# Reading an antibody interface on a DUF971 protein

The target is a DUF971 domain-containing protein from a Chlamydiota bacterium, and the sequence used here may be just one domain of it.

Target sequence: MKEILLEMRQIGATTIELTYSDGVIKKLHLETVQKNCGCTRCKGGQAVAHPGVSVSKVSTVGRFGLKFYFLKGCQQGIYGHKQLRDIPCDF

The binder is an antibody Fv, with each chain numbered sequentially from its first residue.

Starting design: VH: EVQLVESGGDLVKPGGSLKLSCAASGFTFQWSALSWVRQTPDKRLEWVATISFDDAESYYPDTVKGRFTISRDNAKNTLYLQMSSLKSEDTAMYYCTRRARYDYGSVIGLAYWGQGTSVTVSS VL: NIMMTQSPSSLAVSAGEKVTMNCKSSQSLFQSKENKNLLAWYQQKPGQSPKLLIYWASTRASGVPDRFTGSGSGTDFTLTISSVQTEDLAVYYCHQTKSLVEQTFGGGTKLEIK

The predicted pose of the binder on its target:
């Protein structure tokens, strides 16, 4: 993906905003991010997203994507930058 | 309140090196993109470098590429500009800048500027 | 690369007069996703850092007096000061915000008060 994630902002406890180099802005509830977990366990069953979930930390995984340290639920998912960009905005 | 405070500007000879710092507060530093913009003596504004959040990517115009390195220390909330092979053309006031965003996700522009730090390259 | 051109480079007027200055971009600054022209204006008073004055071509930043009006679209933009005050002595810059990485500014318009 040629568009680069430039910055992030947490909007309140439960929403994240992602800004890309081409001006695209994604506004997502953290529950929506968690719903899109692609780890083996979540893929093997229905992903469980916790309403109102927040994170303690968000970190990069090389140049591939982000890891979200959710306060509840699965913390195993690594979310690719293209994956995150393709999630429809929540608002 | 967002604050950006530059330091490290000095008088240096051509070919020399200098490292500028920008102390930041009032926002989530590690998640923000930041830029250096310089103002030359003729009052022109020139972009110098941009760094993405968590220093994943750095960008430069051709005029400084290979000579300048933007970096950040997220533990210290500090942005840096390492300058080497300095030329008289690099004489300028160097500003640390951050863009603002409106709540509806539209880009506003550079709302936050430090006071600047002066670099003079002269023999 | 989006080039920005400002005119005039300088002008001098008496307090109370109307001032118009122009900015042109080499590419359209219109963003269809948000229906906005991604153009900002800055005011830099002597001895100060630039201050954001106008964004989205025509929206005043917080605390900016009504006498400052931005207009234009696409590639042609105008900053108008309806009745110049002595404190408006400054250099004014336009800035394309369509690229979030590359920051391209016009050459500035210096406003002097007679």
């Amino acid at each position: 993906m040629k568009e680069i994630l430039l910055e992030m902002r947490q909007i309140g406890a439960t929403t994240i905003e992602l800004t890309y180099s081409d001006g695209v802005i994604k506004k997502l509830h953290l529950e929506t991010v968690q719903k899109n977990c692609g780890c083996t366990r979540c893929k093997g069953g229905q992903a469980v997203a916790h309403p109102g979930v927040s994170v303690s930390k968000v970190s990069t995984v090389g140049r591939f994507g982000l890891k979200f340290y959710f306060l509840k639920g699965c913390q195993q998912g690594i979310y690719g930058h293209k994956q995150l960009r393709d999630i429809p905005c929540d608002f | 309140e967002v604050q950006l405070v530059e330091s490290g500007g000095d008088l240096v000879k051509p070919g020399g090196s200098l490292k500028l710092s920008c102390a930041a507060s009032g926002f989530t530093f590690q998640w923000s993109a930041l830029s250096w913009v310089r103002q030359t003596p003729d009052k022109r504004l020139e972009w110098v470098a941009t760094i993405s959040f968590d220093d994943a990517e750095s960008y430069y115009p051709d005029t400084v590429k290979g000579r300048f390195t933007i970096s950040r220390d997220n533990a210290k909330n500090t942005l840096y500009l390492q300058m080497s092979s300095l030329k008289s053309e690099d004489t300028a006031m160097y500003y640390c800048t951050r863009r603002a965003r409106y709540d509806y996700g539209s880009v506003i522009g550079l709302a936050y500027w430090g006071q600047g730090t002066s670099v003079t390259v002269s023999s | 690369n989006i080039m920005m051109t400002q005119s005039p480079s300088s002008l001098a007027v008496s307090a109370g007069e109307k001032v118009t200055m122009n900015c042109k971009s080499s590419q359209s600054l219109f963003q269809s996703k948000e229906n906005k022209n991604l153009l900002a204006w800055y005011q830099q008073k002597p001895g100060q850092s630039p201050k954001l004055l106008i964004y989205w071509a025509s929206t005043r930043a917080s605390g900016v007096p009504d006498r400052f009006t931005g207009s234009g679209s696409g590639t042609d933009f105008t900053l108008t000061i309806s009745s110049v005050q002595t404190e408006d002595l400054a250099v004014y810059y336009c800035h394309q915000t369509k690229s979030l990485v590359e920051q391209t500014f016009g050459g500035g318009t210096k406003l002097e008060i007679k």

The site centers on the target strand from Leu6 to Arg9. Around it lie strand residues such as Glu17, Thr19, Lys27, Val58 and Thr60, and loop residues such as Ile4 and Arg63. Every structure and binding outcome described here is computed rather than measured.

Each candidate is built on the current lead, initially the starting design, and compared with it.

## Heavy-chain Ser32Arg and Ala33Trp

Q: In CDR-H1, Ser32 grazes target Leu6 and Glu7, while Ala33 rests against both and hydrogen-bonds to Glu7 through its backbone. What do Ser32Arg and Ala33Trp together do to affinity?

A: They sharply reduce predicted affinity, so both are dropped. The model finds no reliable binding arrangement. Large side chains probably crowd this close approach to the strand, though neither substitution can be blamed individually.

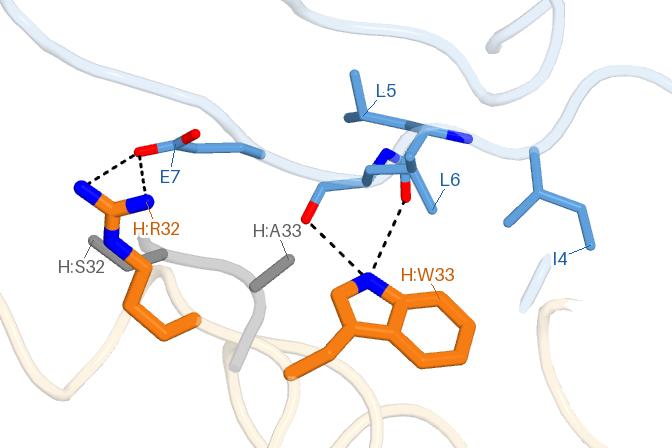
Heavy-chain Ser32Arg and Ala33Trp near target Leu6 and Glu7, with old side chains gray, new ones orange and target residues blue. Throughout, dashed lines are the polar contacts of just the one model drawn; the text follows the consensus of the predictions, so the two can differ.

## Heavy-chain Arg99Asn

Q: Arg99 in CDR-H3 forms a salt bridge with target Glu7. Is Arg99Asn affinity-enhancing, affinity-reducing or neutral?

A: Neutral, by prediction, and the lead stands. Asn99 has no lasting target contact, and heavy-chain Trp31 and Glu57 lose their packing against target Arg9 and Ile4, respectively. The salt bridge appears dispensable, perhaps because pairing charges barely repays the cost of removing their water.

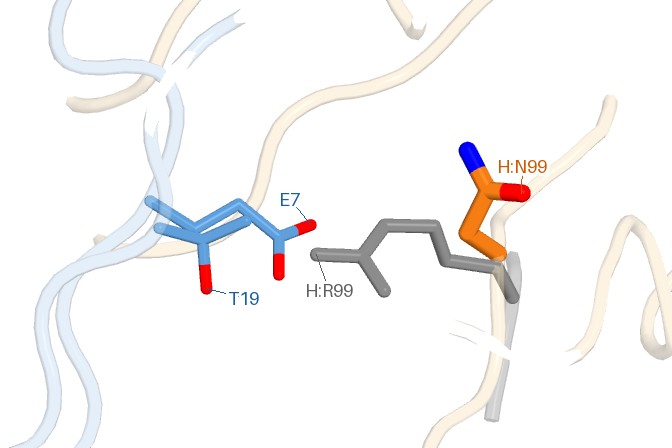
Heavy-chain Arg99Asn with target Glu7 and Thr19.

## Heavy-chain Tyr104Arg

Q: Tyr104 in CDR-H3 only brushes target Lys27. Should Tyr104Arg keep, gain or lose binding?

A: It is expected to keep it, and Tyr104 stays. Arginine also just skims Lys27, probably too loosely for the like charges to matter.

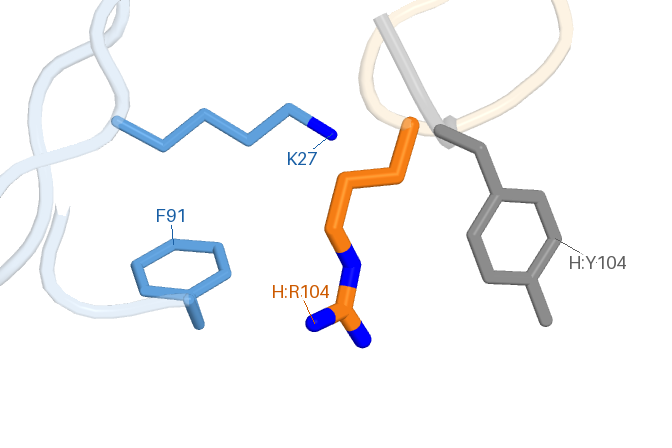
Heavy-chain Tyr104Arg with target Lys27 and Phe91.

## Heavy-chain Ser52Tyr

Q: Ser52 in CDR-H2 sits against target Leu6. Is Ser52Tyr a stronger binder than the current lead?

A: No, it is predicted to be far weaker and is discarded. No convincing complex emerges. Serine already reaches Leu6, so there is probably no room for a ring.

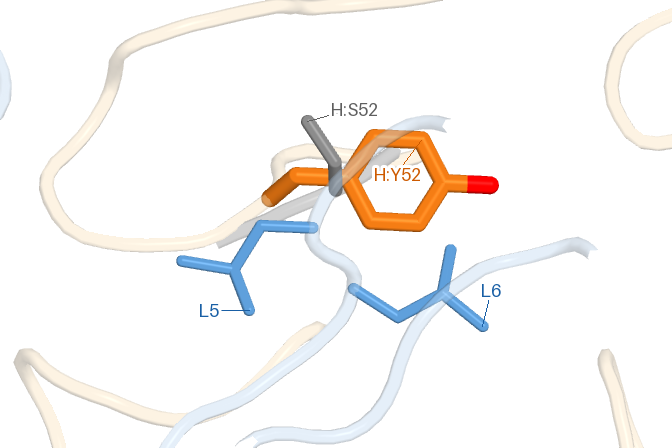
Heavy-chain Ser52Tyr with target Leu5 and Leu6.

## Light-chain Lys33Trp

Q: Lys33 in CDR-L1 makes glancing contact with target Val24. Would Lys33Trp be a step backward?

A: In the model it is more like standing still, so Lys33 remains. Tryptophan packs against Val24, and the heavy-chain Gly105 backbone gains a hydrogen bond to target Glu17. These additions bring no clear benefit, possibly because Val24 lies at the site's edge.

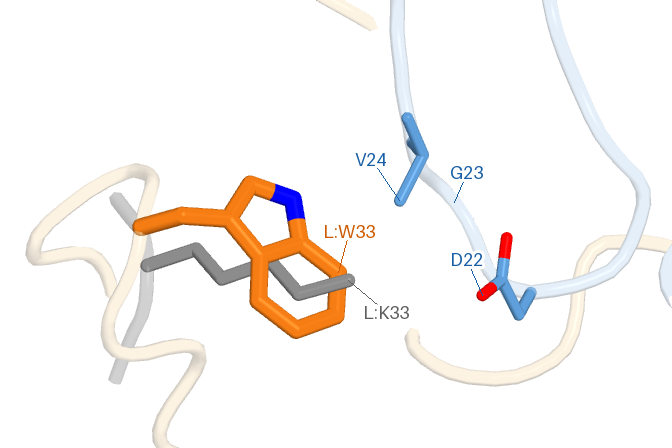
Light-chain Lys33Trp with target Asp22, Gly23 and Val24.

## Heavy-chain Tyr59Phe

Q: Tyr59 in CDR-H2 lightly touches target Ile4 and Leu6. Is Tyr59Phe stronger or weaker than the current lead?

A: Neither: it is predicted to be about on par, and is not adopted. Phenylalanine settles against Ile4. The tyrosine hydroxyl seems to matter little beside these nonpolar residues.

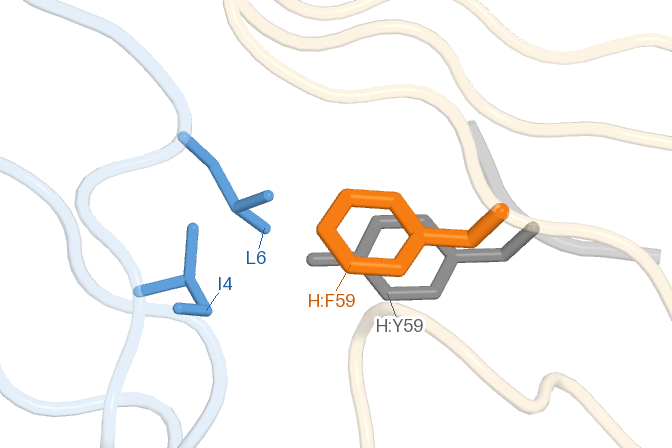
Heavy-chain Tyr59Phe with target Ile4 and Leu6.

## Heavy-chain Trp31Glu

Q: Trp31 in CDR-H1 lies against target Met8, Arg9, Gln10 and Val58, and shares a backbone-to-backbone hydrogen bond with Met8. What does Trp31Glu do to affinity?

A: It raises predicted affinity, making this the current lead. Glu31 retains only the packing against Met8 and Arg9. Heavy-chain Arg99 gains a hydrogen bond to target Thr19, while heavy-chain Phe53 leaves target Leu66.

The contacts do not readily explain the gain. A negative charge may suit nearby Arg9, although no salt bridge appears, or tryptophan may simply be an awkward fit.

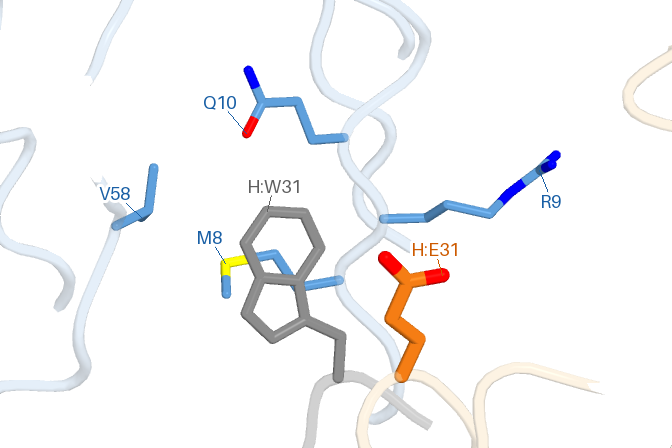
Heavy-chain Trp31Glu with target Met8, Arg9, Gln10 and Val58.

## Light-chain Leu100Gln

Q: Leu100 in CDR-L3 now nestles against target Leu6, Ser21 and Gly23, with a hydrogen bond between its backbone and that of Ser21. Is Leu100Gln affinity-enhancing, affinity-reducing or neutral?

A: Affinity-reducing, by prediction, so leucine stays. Gln100 still meets Ser21 and Gly23 but loses Leu6 and the backbone bond. Heavy-chain Arg99 also loses its bond to target Thr19, and heavy-chain Val107 leaves target Gly23. A polar amide probably suits this patch less well than a nonpolar side chain.

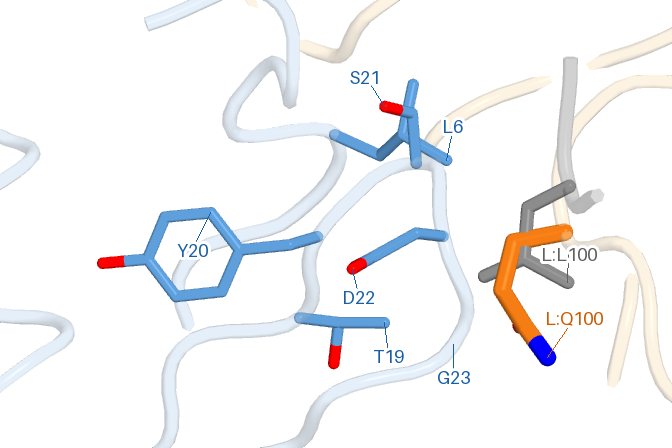
Light-chain Leu100Gln with target Leu6, Ser21 and Gly23.

## Heavy-chain Glu31Tyr and light-chain Leu100Asn

Q: Heavy-chain Glu31 packs against target Met8 and Arg9, and light-chain Leu100 against target Leu6, Ser21 and Gly23. Should Glu31Tyr with Leu100Asn keep, gain or lose binding?

A: The pair is expected to gain binding, and both go into the current lead. Tyr31 restores the backbone bond with Met8, packs against Met8 and target Val58, and hydrogen-bonds to the Val58 backbone. Asn100 trades leucine's contacts for a hydrogen bond to the target Tyr20 backbone.

Elsewhere, the heavy-chain Tyr104 backbone bonds to target Lys27. Heavy-chain Glu57, Arg99 and Val107 lose their links to target Arg63, Thr19 and Gly23, respectively. This candidate alone cannot show which substitution helps.

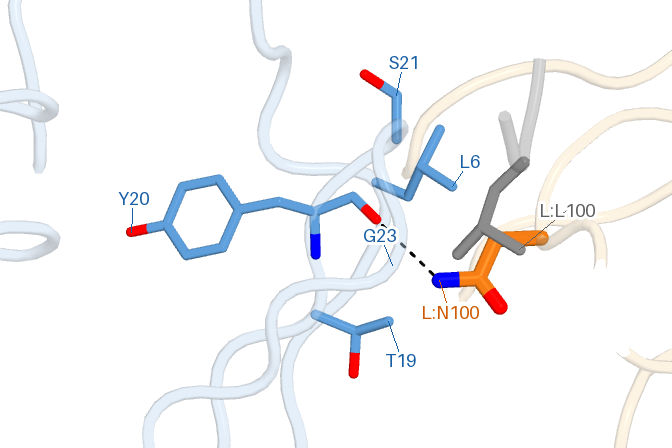
Light-chain Leu100Asn with target Leu6, Tyr20, Ser21 and Gly23.

## Heavy-chain Phe53Gln

Q: Phe53 in CDR-H2 covers target Leu5, Leu6, Glu7, Met8 and Thr60, and its backbone hydrogen-bonds to that of Leu6. Is Phe53Gln a stronger binder than the current lead?

A: No, it is modelled as much weaker, and Phe53 is retained. Glutamine keeps the backbone bond and hydrogen-bonds to Thr60, but no longer packs against Met8 or Thr60. Heavy-chain Ala33 loses its hold on Glu7.

Heavy-chain Asp54 gains a hydrogen bond to Thr60, and heavy-chain Glu57 regains its salt bridge with target Arg63. These polar links apparently cannot replace a ring covering a largely nonpolar surface.

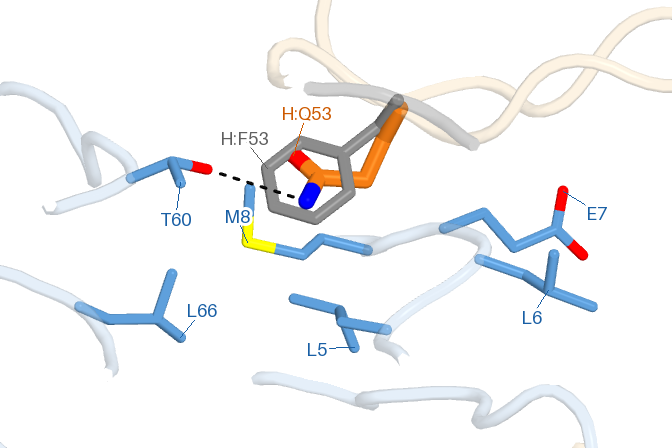
Heavy-chain Phe53Gln with target Leu5, Leu6, Glu7, Met8 and Thr60.

## Heavy-chain Arg101Ser

Q: Arg101 in CDR-H3 forms salt bridges with target Glu7 and Glu17, but also presses against positively charged target Arg9. Would Arg101Ser be a step backward?

A: No, predicted binding holds about level, and the lead is unchanged. Ser101 hydrogen-bonds to Arg9 and Glu17. Those bonds and relief from repulsion may offset the lost salt bridges.

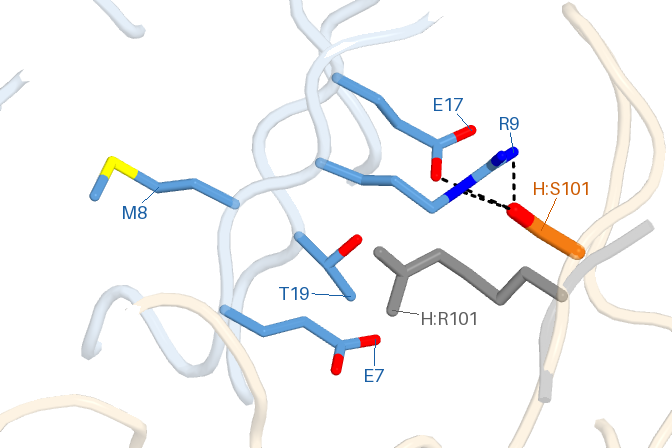
Heavy-chain Arg101Ser with target Glu7, Arg9 and Glu17.

## Heavy-chain Arg101Tyr

Q: The same Arg101 sits among target Glu7, Glu17 and Arg9. Is Arg101Tyr stronger or weaker than the current lead?

A: Stronger, in the prediction, and it takes over as the current lead. Tyr101 hydrogen-bonds to Glu7 and packs against Glu7, Arg9 and target Thr19. Serine also removed the charge without a gain, so the benefit likely comes from the ring's added packing.

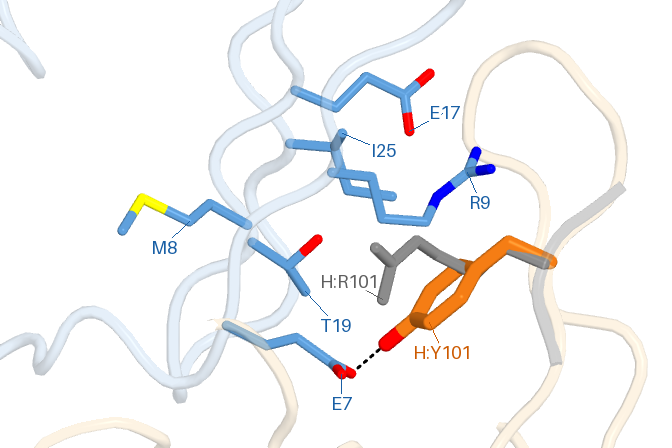
Heavy-chain Arg101Tyr with target Glu7, Arg9, Glu17 and Thr19.

## Heavy-chain Ser52Arg

Q: Ser52 in CDR-H2 still rests against target Leu6. What does Ser52Arg do to affinity?

A: It greatly reduces computed affinity and is set aside. Arg52 packs against target Leu5 and Leu6 and hydrogen-bonds to the Leu5 backbone. Heavy-chain Glu57 pairs with target Arg63, and light-chain Asn100 meets target Ser21.

However, heavy-chain Phe53, Asp54 and Tyr104 lose their packing against target Leu6, Thr60 and Ile11, respectively. As with tyrosine here, bulk is the likely problem.

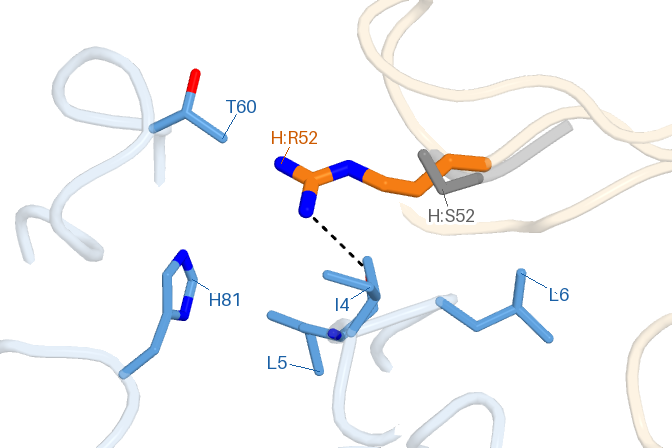
Heavy-chain Ser52Arg with target Leu5, Leu6 and Thr60.

## Light-chain Asn100Leu

Q: Asn100 in CDR-L3 hydrogen-bonds to the backbone of target Tyr20. Is Asn100Leu affinity-enhancing, affinity-reducing or neutral?

A: It is predicted to enhance affinity and becomes the current lead. The restored leucine packs against target Gly23, and heavy-chain Tyr101 gains a hydrogen bond to target Thr19. Leucine has now outperformed both amides, suggesting that the earlier paired gain came from heavy-chain Tyr31.

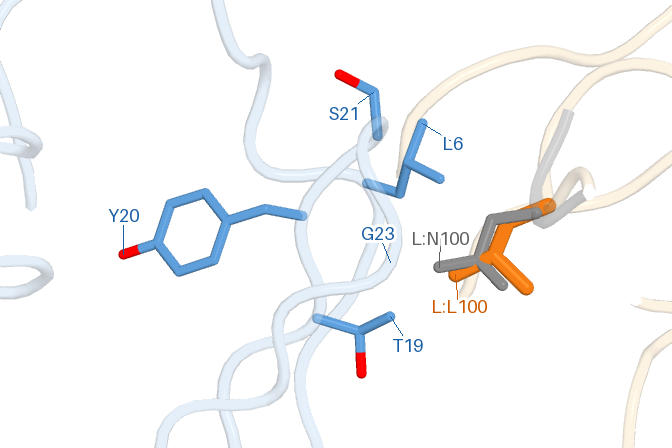
Light-chain Asn100Leu with target Thr19, Tyr20 and Gly23.

## Light-chain Thr59Asn

Q: Thr59 in CDR-L2 has no persistent contact with the target. Should Thr59Asn keep, gain or lose binding?

A: It is expected to keep it, and Thr59 stays. Asparagine also makes no steady contact, as befits a position outside the interface.

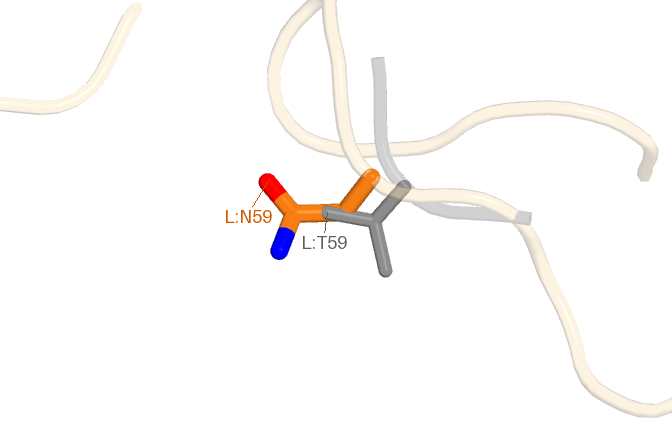
Light-chain Thr59Asn, with no target residue close enough to draw.

## The resulting design

The best design is the lead obtained with light-chain Asn100Leu. It differs from the start only by heavy-chain Trp31Tyr and Arg101Tyr, yet is predicted to bind far better, with a confidently modelled interface.

Final design: VH: EVQLVESGGDLVKPGGSLKLSCAASGFTFQYSALSWVRQTPDKRLEWVATISFDDAESYYPDTVKGRFTISRDNAKNTLYLQMSSLKSEDTAMYYCTRRAYYDYGSVIGLAYWGQGTSVTVSS VL: NIMMTQSPSSLAVSAGEKVTMNCKSSQSLFQSKENKNLLAWYQQKPGQSPKLLIYWASTRASGVPDRFTGSGSGTDFTLTISSVQTEDLAVYYCHQTKSLVEQTFGGGTKLEIK

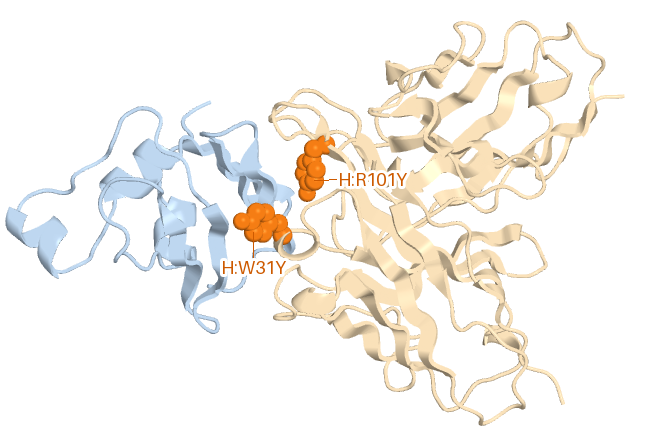
The final complex, with the target pale blue, the binder pale orange and side chains that differ from the start as orange spheres.

## What this target wants

The predictions favor aromatic side chains along the target strand from Leu6 to Arg9. Heavy-chain Phe53 covers its nonpolar stretch, while tyrosines at heavy-chain 31 and 101 combine packing with hydrogen bonds, the former around target Met8 and Val58, the latter around target Glu7, Arg9 and Thr19. Beside target Gly23, light-chain 100 does better with leucine than with an amide.

The models also favor a small residue at heavy-chain 52, against target Leu6, and argue against enlarging heavy-chain 32 and 33 together. Salt bridges from heavy-chain 99 and 101 appear replaceable, and the substitutions tried at the rim change little. Above all, the predictions warn against crowding target Leu6 or trading the packing around it for polar contacts.